User: My target is a bacterial putative Se/S carrier protein-like domain-containing protein, possibly just one domain of it, and my binder is a nanobody.

Target sequence: MSEYGIVLFDTTQAAIKAEKALDQAGIKTKLIPVPRHISANCGISLRFDVTLIAVVESELAAKGVPVSAVLPLEQT

Starting design: EVQLVESGGRLVRTGGSLRLSCAASGLISSRSISSWFRQAPGKEREVVADINWDGDRTWHADFVKGRFTISRDNAKNTVYLQMNSLKPEDTAVYYCARLVLGDDSVDIHWGQGTQVTVSS

How does the nanobody sit on the target?

Reply: Its CDR3 lies against the target's strands, with V106 touching target L31, I32, P33 and I44, and D104 pairing with target K30. Binder S35 and D50 hydrogen-bond to T12 on a target helix, and framework V47 meets the adjacent target Q13. From CDR2, W59 and R57 reach target loop residues T11 and N41, respectively.

All structures and binding outcomes here are computed, not measured. Numbering runs sequentially along each chain rather than by an antibody scheme.

User: Binder S30, in CDR1, has no steady contact with the target. What does S30V do?

Reply: Computed binding stays about level. Valine makes no lasting contact either, which probably explains the indifference. The starting sequence remains the working design.

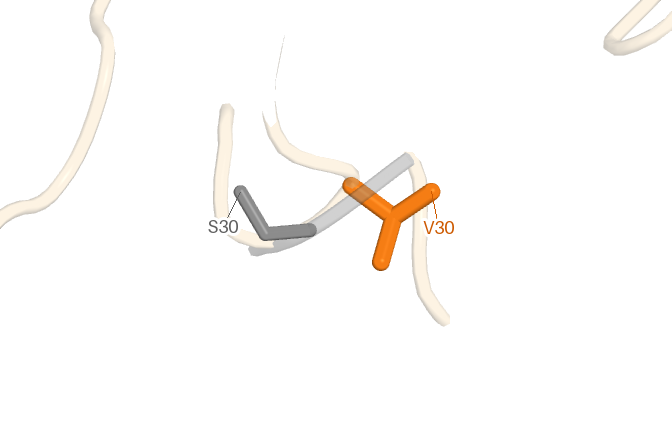
S30V, with no target residue near enough to draw; close-ups show the old side chain in gray, the new in orange and target residues in blue. Only one of the repeated predictions is pictured each time, with dashes for its possible hydrogen bonds; some don't hold up in repeat predictions, and the text doesn't count them.

User: What about S35R, replacing the serine that hydrogen-bonds to target T12?

Reply: It is predicted to weaken binding greatly, so S35 stays. No reliable pose emerges, leaving the new contacts unknown. A long, charged arginine plausibly cannot fit where a small hydroxyl meets the helix.

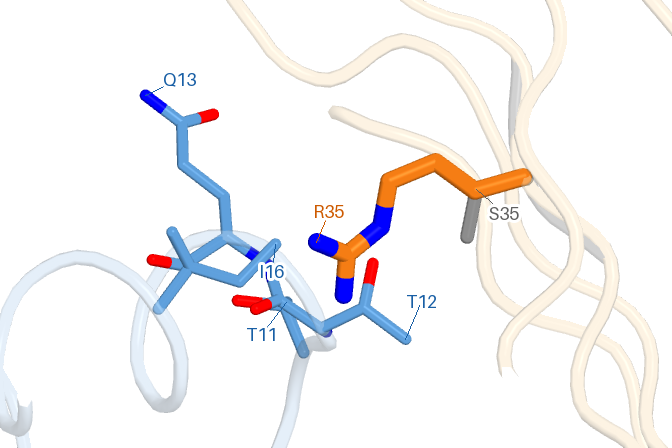
S35R laid onto the earlier design's pose, with target T11, T12, Q13 and I16.

User: Binder D104 makes a backbone hydrogen bond and a salt bridge with target K30. How does D104Y fare?

Reply: Computed binding goes down, and the substitution is dropped. The design cannot be placed with confidence, so any explanation is tentative, but a bulky aromatic ring may suit this polar spot poorly.

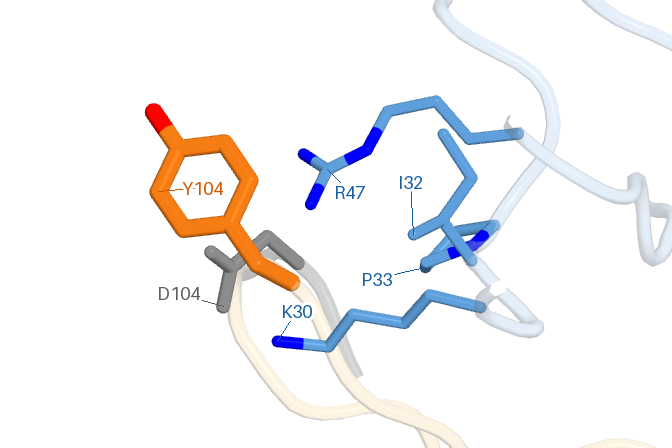
D104Y with target K30, I32, P33 and R47.

User: Binder W59 rests against target T11. What happens with W59L?

Reply: Predicted binding hardly moves, and W59 is retained. Leucine only grazes target D10. Elsewhere, binder L101 gains contact with target C42, while binder D50 loses its packing against target T12 and its hydrogen bond to that residue's backbone. A smaller hydrophobic side chain seems tolerable, perhaps because these shifts offset each other.

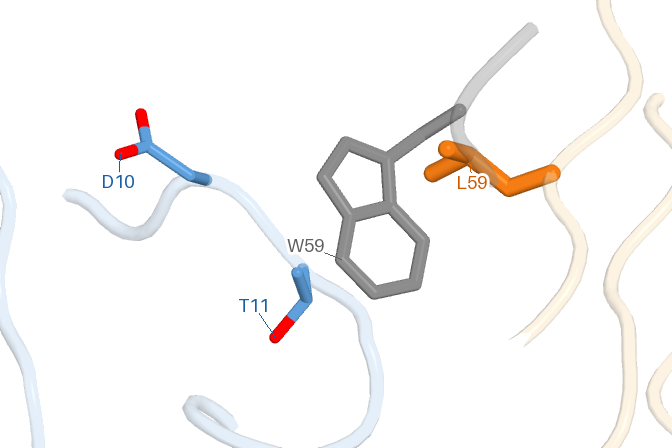
W59L with target D10 and T11.

User: And I28G, at a CDR1 position with no lasting target contact?

Reply: Computed binding goes up, and I28G enters the working design. Glycine makes no steady contact either, so the contacts do not explain the gain. Its backbone freedom might let the loop settle more comfortably.

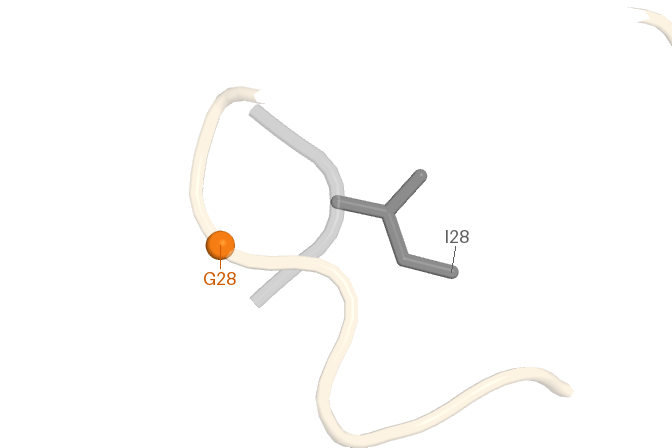
I28G, with no target residue near enough to draw.

User: In CDR3, L99 lies against target T12 and I44. What does L99F do?

Reply: It is predicted to strengthen binding greatly, making the working design I28G+L99F. Phenylalanine keeps both contacts and also reaches target I16, which binder I108 stops touching. The larger ring probably fills the hydrophobic space between the target's helix and strand more completely.

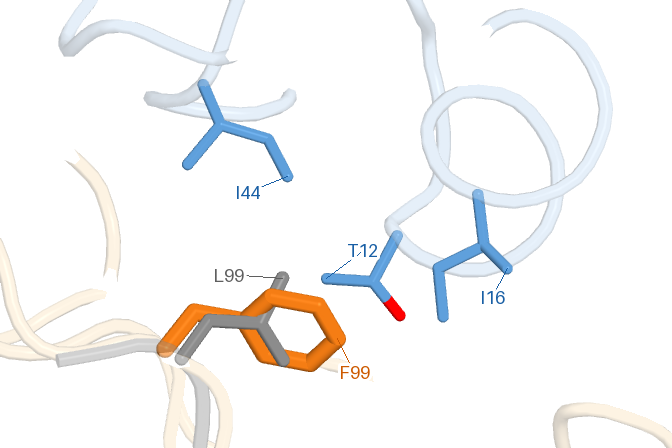
L99F with target T12, I16 and I44.

User: D107 is also in CDR3, but has no stable target contact. What about D107E?

Reply: There is little change in computed binding, so D107 stays. Glutamate offers the same charge on a longer side chain and apparently still finds no partner.

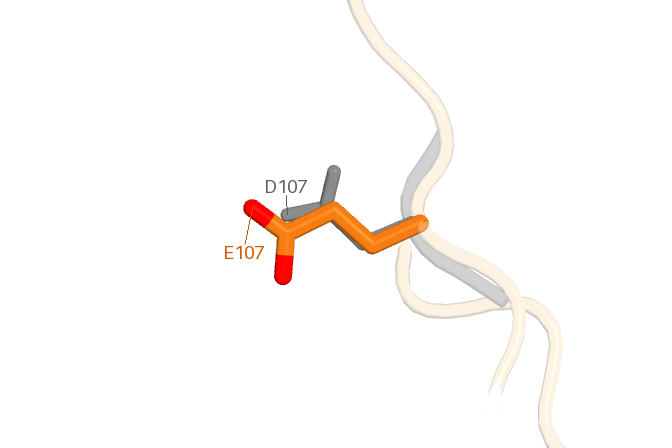
D107E, with no target residue within drawing range.

User: How does W59E fare, putting an acid in place of the ring that touches target T11?

Reply: Computed binding goes down, and the substitution is set aside. Glutamate only brushes target D10, T11 and N41. Losing hydrophobic packing is a likely cause, and a negative charge near target D10 may add to the cost.

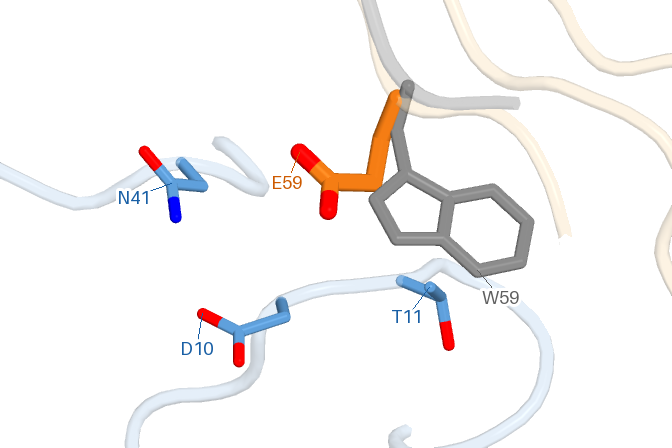
W59E with target D10, T11 and N41.

User: Binder V106 nestles against target L31, I32, P33 and I44. What follows from V106R?

Reply: Computed binding falls sharply, so valine is kept. Arginine touches target L31 and E19, forming a salt bridge with the latter, but gives up the other contacts. Binder L101 picks up target L31, I32 and I44, while binder D104 loses its backbone hydrogen bond to target K30 and the salt bridge it makes with target R47 in the working design. The new charge pair apparently cannot repay the loss of a compact side chain on this hydrophobic patch.

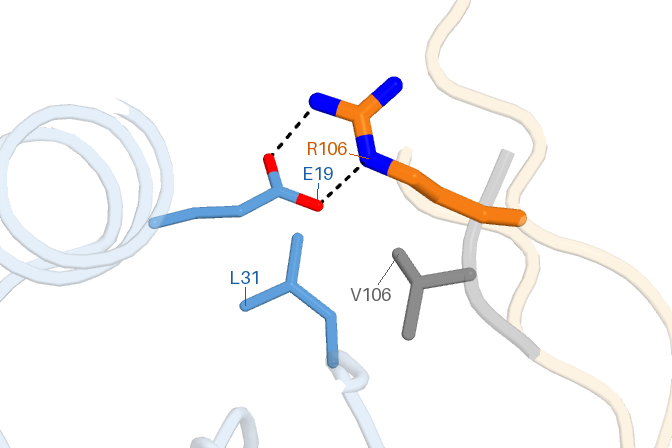
V106R, with the old binder laid onto the new pose, beside target E19 and L31.

User: What if W59F changes the ring lying against target T11?

Reply: Binding is predicted to be much the same, and the working design keeps W59. Phenylalanine still rests on target T11, suggesting that a single ring supplies enough nonpolar surface.

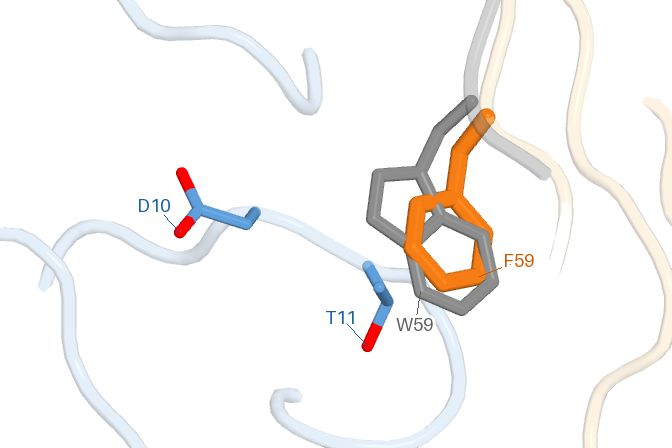
W59F with target D10 and T11.

User: In the working design, L101 touches target P33. What does L101F do?

Reply: The model predicts much weaker binding, and L101 stays. Phenylalanine contacts target P33, G43 and I44. Binder F37, R57 and I108 gain packing against target I16, N41 and L31, respectively, but binder V106 loses target I44. The added contacts do not explain the drop, though the ring may crowd V106 out of its place.

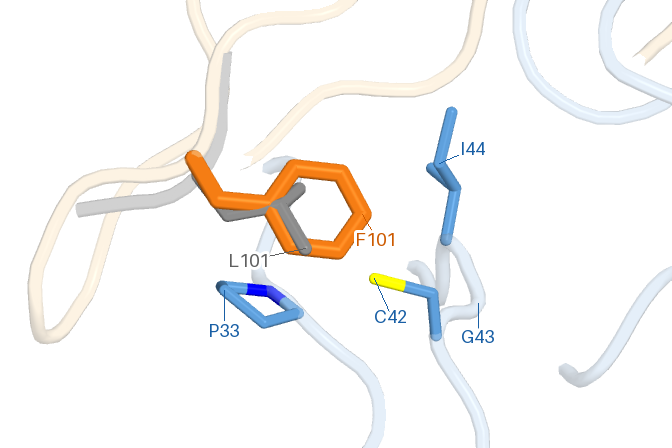
L101F with target P33, C42, G43 and I44.

User: Binder D50 sits against target T12 and hydrogen-bonds to both its side chain and its backbone. How about D50N?

Reply: Computed binding goes down steeply, so D50 is retained. Asparagine keeps the packing and the side-chain bond but loses the bond to the backbone. Aspartate has two oxygens that accept hydrogen bonds, and exchanging one for a donor group probably spoils that paired grip.

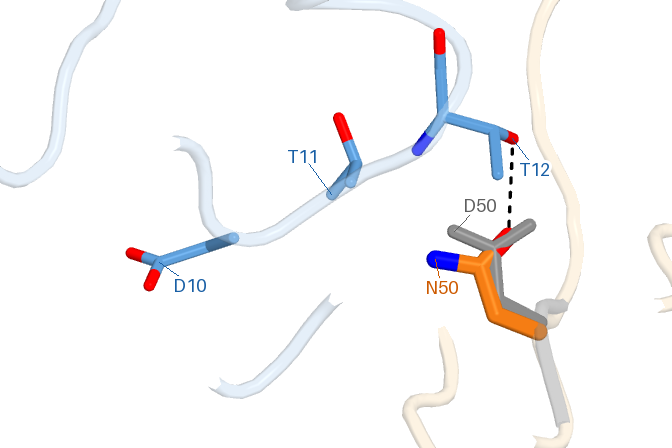
D50N with target D10, T11 and T12.

User: And W59N, with a neutral amide replacing the tryptophan on target T11?

Reply: That is predicted to weaken binding and is not carried forward. Asparagine makes only glancing contact with target D10 and T11, although binder F37 gains packing against target I16 and binder R57 against target N41. Since leucine and phenylalanine are tolerated while glutamate and asparagine are not, hydrophobic character seems to matter more here than exact shape.

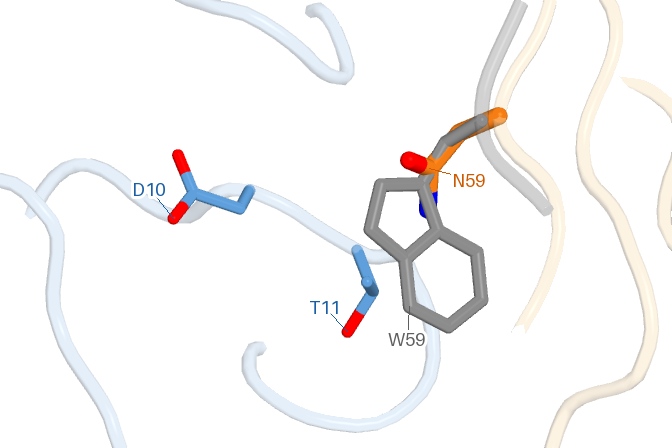
W59N with target D10 and T11.

User: Binder D104 now has salt bridges with target K30 and R47, plus its backbone hydrogen bond to K30. What does D104T do?

Reply: Computed binding holds roughly steady, and D104 stays. Threonine preserves the backbone bond without either salt bridge. The charge therefore looks dispensable, and tyrosine's earlier cost more likely comes from its bulk.

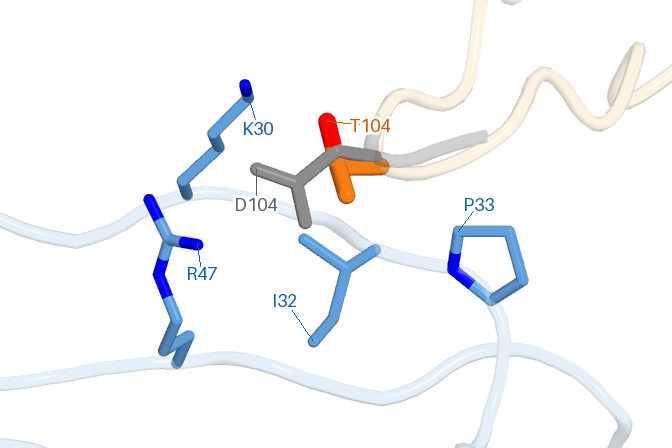
D104T with target K30, I32, P33 and R47.

User: In the working design, R57 hydrogen-bonds to target S39 and the backbone of target A40. What about R57K?

Reply: It makes no appreciable difference to predicted binding, so R57 remains. Lysine keeps only the bond to target A40, which suggests that the bond to S39 adds little.

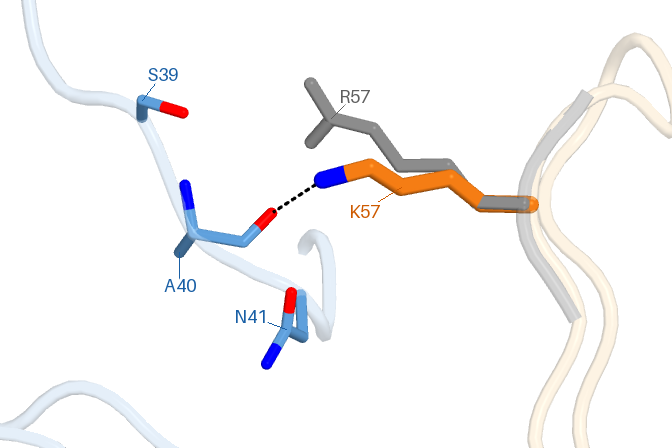
R57K with target S39, A40 and N41.

User: Binder S29, in CDR1, lacks a steady target contact. How does S29G fare?

Reply: Computed binding is essentially unchanged, and S29 is kept. Glycine does not engage the target either. Whatever it contributes at binder position 28 seems specific to that position.

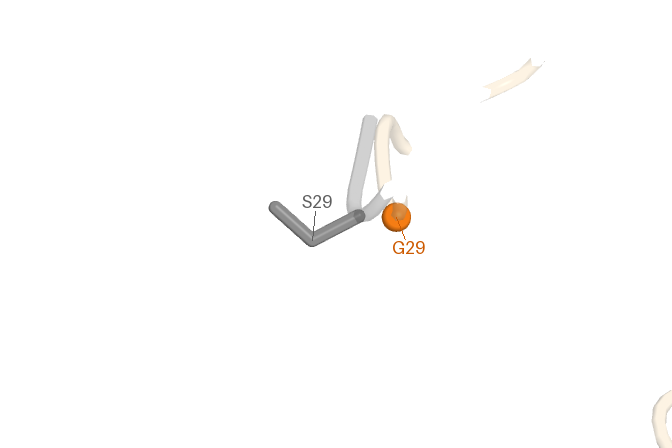
S29G, with no target residue close enough to show.

User: Which design is best overall?

Reply: It is I28G+L99F, with computed binding far above that of the starting design.

Final sequence: EVQLVESGGRLVRTGGSLRLSCAASGLGSSRSISSWFRQAPGKEREVVADINWDGDRTWHADFVKGRFTISRDNAKNTVYLQMNSLKPEDTAVYYCARFVLGDDSVDIHWGQGTQVTVSS

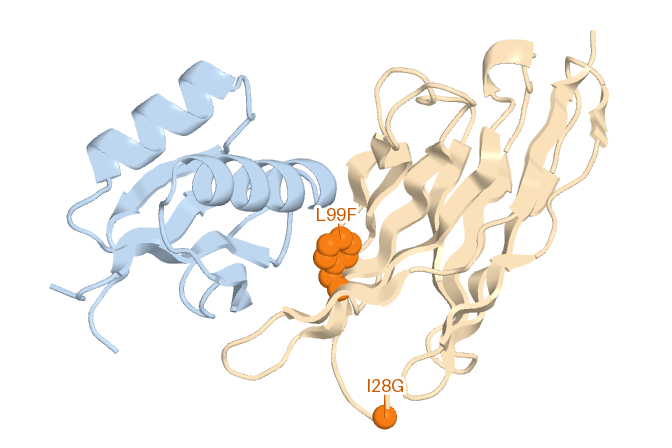
The whole final complex, with the target pale blue, the binder pale orange and the I28G and L99F substitutions as orange spheres.

User: What does this target want from a binder?

Reply: The predictions favor closely fitted hydrophobic packing beside precise hydrogen bonds. In the binder, that means phenylalanine at 99 against target T12, I16 and I44, a compact valine at 106 on the strand patch, and leucine at 101 against target P33. Around target T12, they favor a small serine at binder position 35 and aspartate at 50, with a hydrophobic residue at 59 near target T11. Glycine at binder position 28 also helps, for unclear reasons.

There is latitude at binder 104, where aspartate and threonine both keep the backbone bond, and at 57, where arginine and lysine perform alike. The predictions disfavor arginine at binder 35 or 106, bulky rings at 101 or 104, an amide at 50, and polar replacements at 59.